# Designing a minibinder against bacterial HU beta

Our target was the beta subunit of HU, a bacterial DNA-binding transcriptional regulator.

Target sequence: MANLTKSDIIASVAEKSGLSRADAGRAVDGLLDTITEALKNGDAANFVGFGSFVARPRAARTGLNPQTKEPIQIAASTVPAFKAGKALKDAVK

Starting binder sequence: DDDEEVFEFPDEMGGLSLREILKIIAAAPLLFMVARRNGLEDDPEVKRILKEAYEFMKRANEAAQ

Predicted complex (target, then binder):
């Protein structure tokens, strides 16, 4: 049973915090939206001890059209990433 | 190499979109913060879930390579 589900985590959050499962679910949705917006803006989302969600930039670059030999602009992009914090690493040992 | 572990996430993994991957992962920092505020860092359920989330992120990073 290696598959983690949203429902299992939400149930634990609700139990540990005293929230209903519906409220815990809304909190998770809000946190996801907040992380997503931060990454779209090129910001990090930091959770002290747990880790940081970062957007790793992939630089715009110029390629060549092999048919015309004209430059082609390859747009910059971002890749979502996570850097684990010390407290999280310790907790999972 | 022991300084930083950076987990990149794929566009999809196992039928899950990137958004679905991030939604599963986003629940983990919420649990972590709730546990710390309530003195439950040592709770076996909390530790088990955080370990599973960590392993999920490692698997996602492997799929992104």
């Amino acid at each position: 049973m290696a598959n983690l589900t949203k429902s299992d985590i939400i149930a634990s959050v609700a139990e540990k915090s005293g929230l209903s499962r519906a409220d815990a679910g809304r909190a998770v949705d809000g946190l996801l939206d907040t992380i997503t917006e931060a990454l779209k803006n090129g910001d990090a989302a930091n959770f002290v001890g747990f880790g940081s969600f970062v957007a790793r930039p992939r630089a715009a670059r110029t390629g060549l059209n092999p048919q015309t030999k004209e430059p082609i602009q390859i747009a910059a992009s971002t890749v979502p990433a996570f850097k684990a914090g010390k407290a999280l690493k310790d907790a999972v040992k | 190499d022991d300084d930083e572990e950076v987990f990149e996430f794929p566009d999809e993994m196992g039928g899950l979109s990137l958004r679905e991957i991030l939604k599963i992962i986003a629940a983990a920092p919420l649990l972590f913060m709730v546990a710390r505020r309530n003195g439950l860092e040592d709770d076996p359920e909390v530790k088990r879930i955080l370990k599973e989330a960590y392993e999920f992120m490692k698997r996602a990073n492997e799929a992104a390579q």

All the structures and binding effects here were predicted by computation, and none was measured in an experiment.

## The first helix and the strand before it

Under P29L, in the binder's first helix, predicted binding to the target was better. Proline had rested against the target's F47, F50 and F53. Leucine kept F47 and F50 and traded F53 for target L31, while binder I25 gained F50 and binder A28 and M33 lost their contacts with the cluster. The longer, helix-friendly side chain probably suited this greasy patch. This mutant became our reference, the design to build on and compare against.

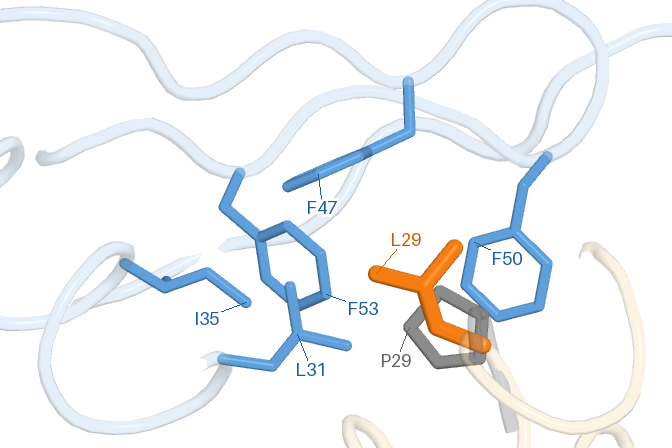
P29L beside target L31, F47, F50 and F53, with the old side chain gray, the new one orange and target residues blue. These views use one predicted model apiece and draw its polar contacts as dashes; the text follows the consensus of the predictions, so the two can differ.

The predicted outcome for L18P, L22V and D43N together was a loss against the reference. V22 met target L32 and F53, but P18 nearly let go of target P80, and N43, in the loop between the helices, gave up the salt bridge to target K16. Those losses may have outweighed the new packing.

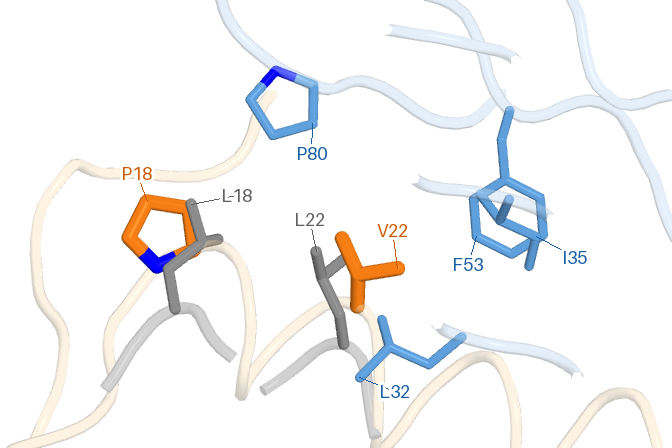
L22V and L18P with target L32, I35, F53 and P80.

Under F9L, just past the binder's strand, modelled affinity hardly moved, and we kept the reference. Leucine retained the backbone hydrogen bond and packing with target P80 but lost A81 and F82. The aromatic ring seemed dispensable.

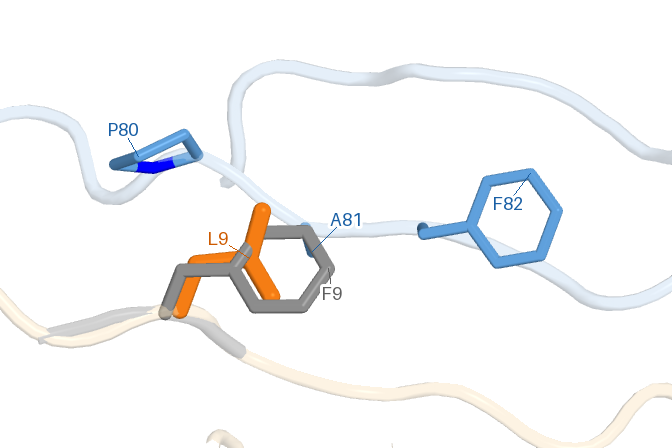
F9L with target P80, A81 and F82.

The next mutant carried D3E, near the binder's N-terminus; its computed affinity roughly matched the reference, which stayed in place. Aspartate had no steady partner, and the longer glutamate only grazed target K89.

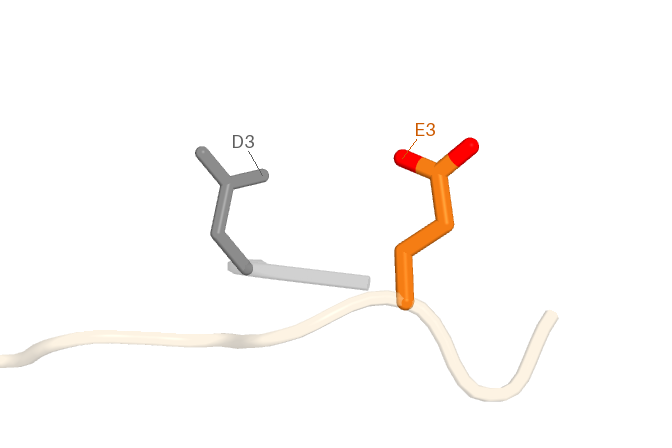
D3E, with the old binder laid onto the new pose and no target residue near enough to draw.

Predicted affinity for the I24M mutant stayed about the same. This first-helix isoleucine had only skimmed target L4, K6 and I9, whereas methionine settled against them and T5. Extra contact did not translate into a benefit, and the mutation was dropped.

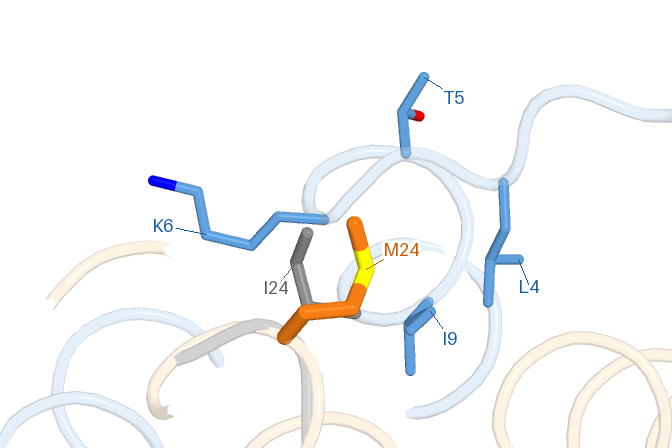
I24M with target L4, T5, K6 and I9.

Under R19M, K23Y and Q65W, binding was predicted to be worse. In the first helix, R19 and K23 had formed salt bridges with target D33 and D29, respectively. M19 added target T36, and Y23 added target I10 and V28 and hydrogen-bonded to D29, but neither could pair charges. The terminal W65 merely brushed target R58. Losing the salt bridges was a plausible cost, though the mutations were not separated.

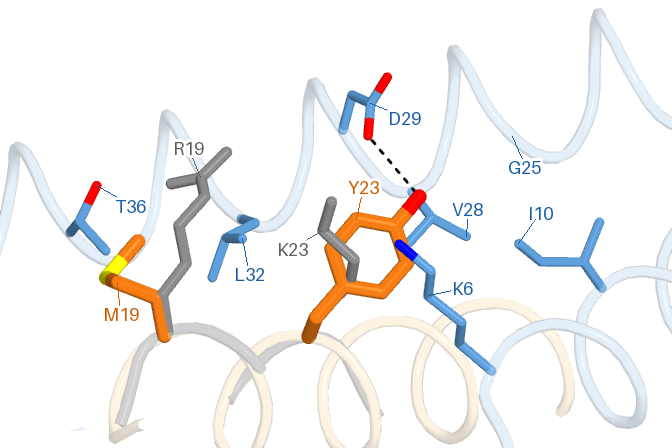
K23Y and R19M with target K6, I10, V28, D29, L32 and T36.

For F9L, L22R and K23G together, the computed outcome was a gain over the reference. Glycine gave up the bridge to target D29 but also removed a positive charge from beside target K6. R22 made only glancing contacts, and L9 lay against target P80 and A81. Binder I25 gained target F82 as binder F7 lost its packing there, and binder A28 regained target F50.

Since F9L alone had changed little, the helix mutations probably mattered, perhaps by easing repulsion and letting the helix settle. All three entered the new reference.

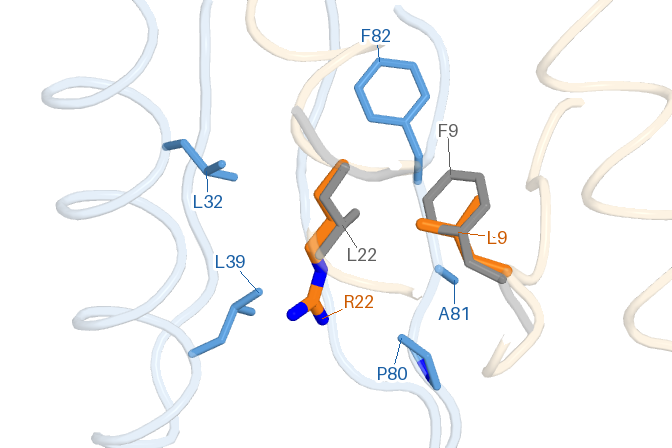
F9L and L22R with target L32, L39, P80, A81 and F82.

## The first helix's hydrophobic face

Under I24D, F32M and L50V, the binder's predicted affinity moved sharply downward. F32 had fitted against target G49, F50 and A87, but methionine kept only F50. D24 exchanged packing against target K6 for a hydrogen bond to its backbone, and position 50, in the second helix, remained marginal. Binder R19 also lost its bridge to target D33. The missing ring or the new charge could each have contributed.

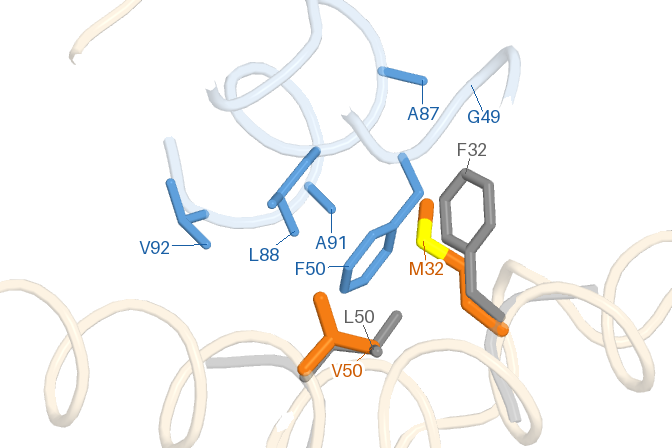
F32M and L50V with target G49, F50, A87, L88, A91 and V92.

Another mutant carried R19F, L30P and R36V; its modelled affinity fell far below the reference. F19 could not bridge to target D33, and V36 lost a faint contact with target G49. L30 had covered target V13, A27 and V28, whereas proline met target V13 and L31. Proline also lacks the backbone NH that a helix uses for hydrogen bonding, so it may have distorted this stretch.

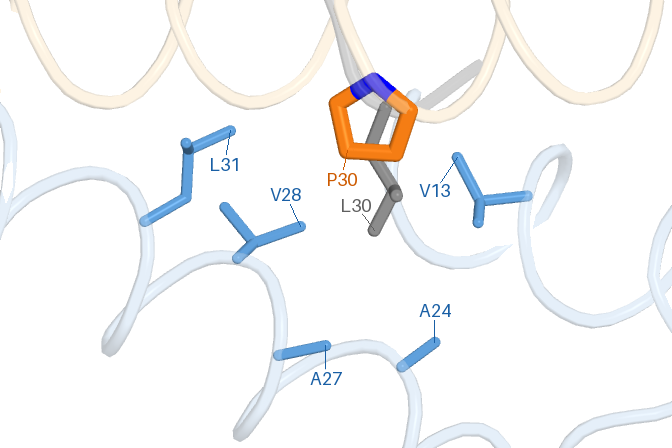
L30P with target V13, A24, A27, V28 and L31.

Predicted affinity for the I24Y, A27F and F32D mutant went down steeply. No reliable bound arrangement emerged, so we could reason only from the old contacts. Binder I24 had leaned on target K6, binder A27 on target I9 and V28, and binder F32 on target G49, F50 and A87. A bulky ring in alanine's place and a charge in phenylalanine's were both likely to fit poorly.

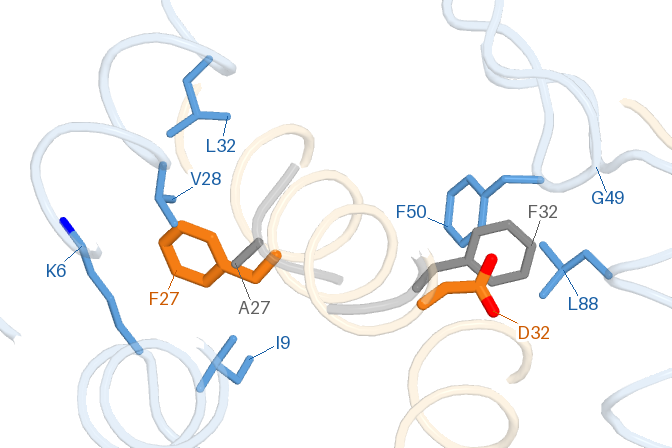
A27F and F32D with target K6, I9, V28, G49 and F50.

## The second helix and its neighbours

Under D1S, Y54W and R59E, computed binding was better. In the second helix, tryptophan kept tyrosine's contacts with target L88, K89 and V92 and extended to A84, plausibly because its larger ring covered more surface. E59 reached target M1 and hydrogen-bonded to the backbone of A2, where arginine had found no steady partner. Binder position 1 stayed free. All three mutations were carried into the reference.

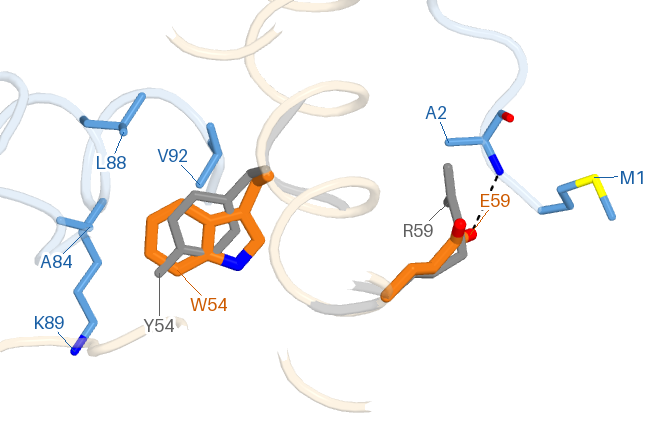
Y54W and R59E with target M1, A2, A84, L88, K89 and V92.

The predicted outcome for L29F, E52A and F56L was a loss against this new reference. F29 kept leucine's partners, target L31, F47 and F50, and A52 still touched target L4, but L56 lost target A2. Binder L30 also came away from target A27 and V28, suggesting that the larger ring next door had displaced it.

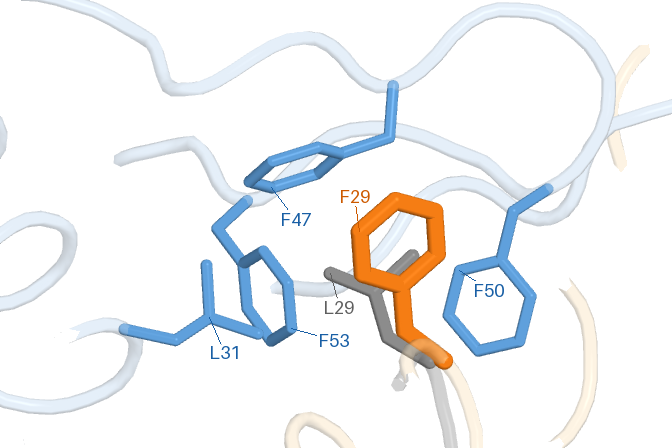
L29F with target L31, F47, F50 and F53.

Under K47H, in the second helix, expected affinity was essentially unmoved. Lysine had only brushed target A91, while histidine hydrogen-bonded to its backbone and rested against V92. These contacts brought no evident return, so the reference stood.

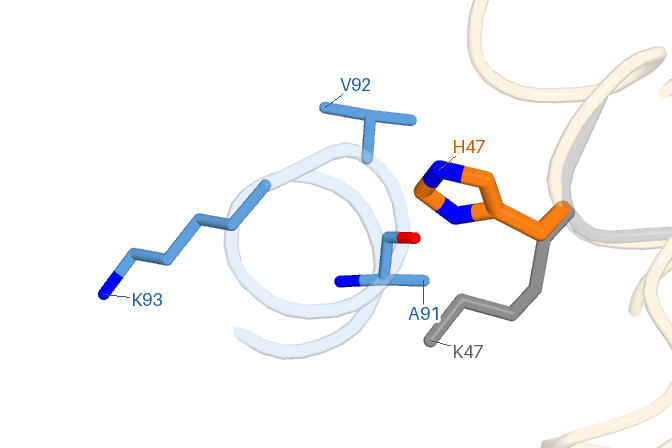
K47H with target A91, V92 and K93.

## The strand pairing and both helices

We then came to E5V, V46P and E59M; computed affinity decreased greatly relative to the reference. V5 lost the strand's backbone hydrogen bond to target A84, and M59 kept target M1 but lost the bond to A2. P46 still touched target K16, but nearby binder D43 lost its bridge to K16, and binder E45 its bond to target S12. The strand may have frayed while proline disturbed the start of the second helix.

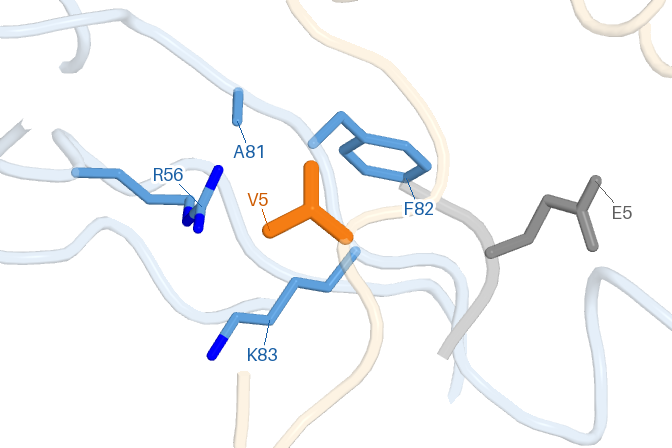
E5V with target R56, A81, F82 and K83, the old binder laid onto the new pose.

Predicted affinity for the E59R mutant stayed about the same, and the reference kept glutamate. Restoring arginine erased the contacts with target M1 and A2, so they apparently counted for little. With binder position 1 away from the interface, this left Y54W as the likeliest source of the earlier gain, although it was never tried alone.

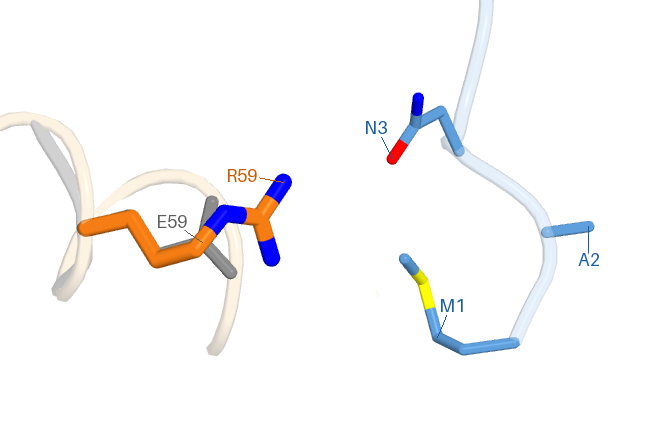
E59R with target M1, A2 and N3.

Under I25Y, in the first helix, modelled binding was far worse. Isoleucine had nestled among target F50, F53 and F82. Tyrosine lost F50, and binder L18 came off target P80. Here a single mutation was responsible, probably because a long ring with a polar tip fitted badly among the phenylalanines.

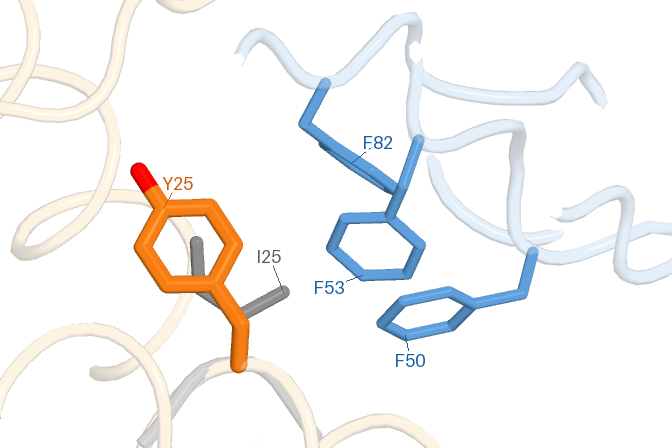
I25Y with target F50, F53 and F82.

For R22L, L29I and V34L, the computed outcome was a loss relative to the reference. Each of these first-helix positions gained contact: L22 and I29 with target F53, and L34 with target V13. Yet binder L9, I25 and L30 lost target A81, F82 and V28, respectively. Local gains seemed to come at the expense of the surrounding fit.

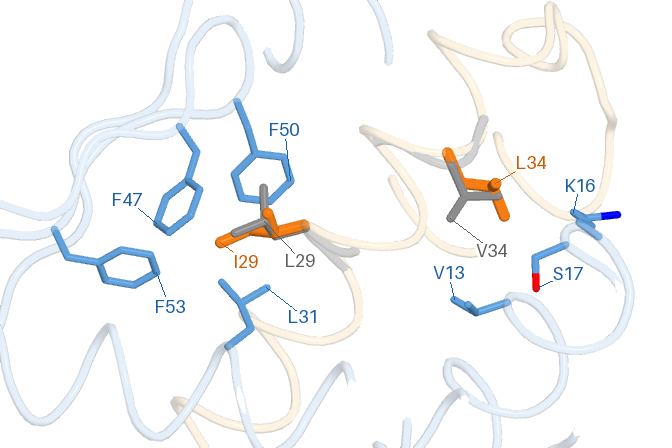
L29I and V34L with target V13, K16, S17, L31, F47, F50 and F53.

Under E5F, L50W and E59I, predicted affinity moved far downward. F5 preserved the backbone bond to target A84. I59 lost the target's N-terminus, a loss that E59R had tolerated. Suspicion therefore fell on W50, which gave up leucine's contact with target L88 and found no other. Its bulk may have shifted the helices, since binder I25 lost target F50 and binder F32 lost target G49 and A87.

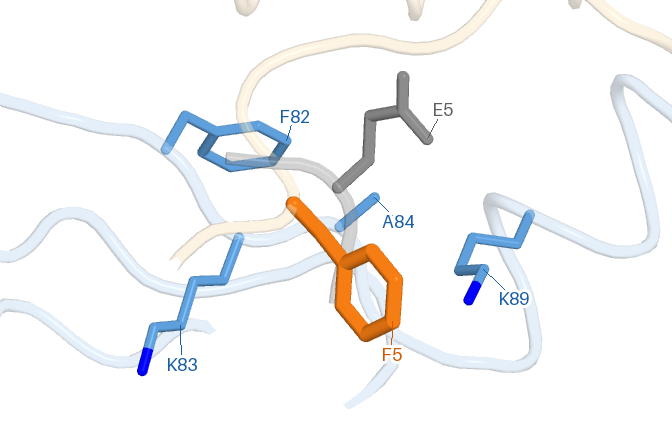
E5F with target F82, K83, A84 and K89.

## The whole interface

The best design carried D1S, F9L, L22R, K23G, P29L, Y54W and R59E. It had a confidently modelled interface and was predicted to bind far better than the starting binder.

Final binder sequence: SDDEEVFELPDEMGGLSLREIRGIIAAALLLFMVARRNGLEDDPEVKRILKEAWEFMKEANEAAQ

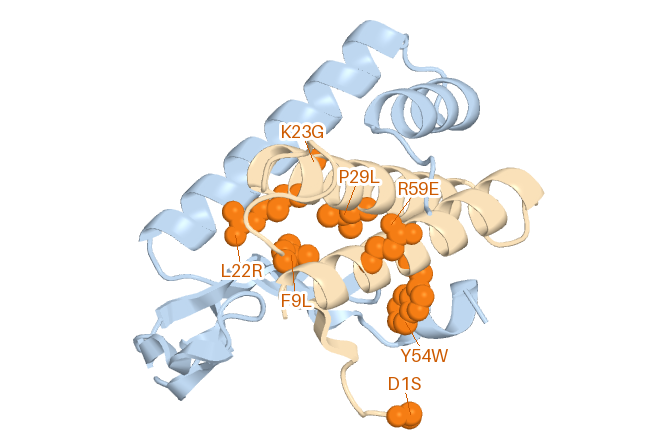
The final complex, with the target pale blue, the binder pale orange and side chains that differ from the start as orange spheres.

So what did this target want? The predictions favored a closely fitted hydrophobic first helix: isoleucine at binder position 25, leucine at 29 and phenylalanine at 32 against the target's phenylalanine cluster, with a small alanine at 27 and leucines at 30 and 31 around target I9, V13 and V28. Arginine at 22 and glycine at 23 were favored in combination with leucine at 9. In the second helix, the preferred design placed leucine at 50 and tryptophan at 54 against target L88.

Around that core, binder positions 5, 7 and 9 paired their backbones with target A84, F82 and P80. Acidic binder residues E4, E8 and D43 met the target's lysines and arginines, and binder R19 met target D33.

The predictions disfavored tyrosine at binder position 25 most clearly. With less certainty, because the mutations came in groups, they argued against new helical prolines, extra bulk at 27 or 50, replacing the ring at 32, and removing the charges at 19 or 43. Added contacts tended to bring little at the rim, and no net benefit where the core's existing fit was disturbed.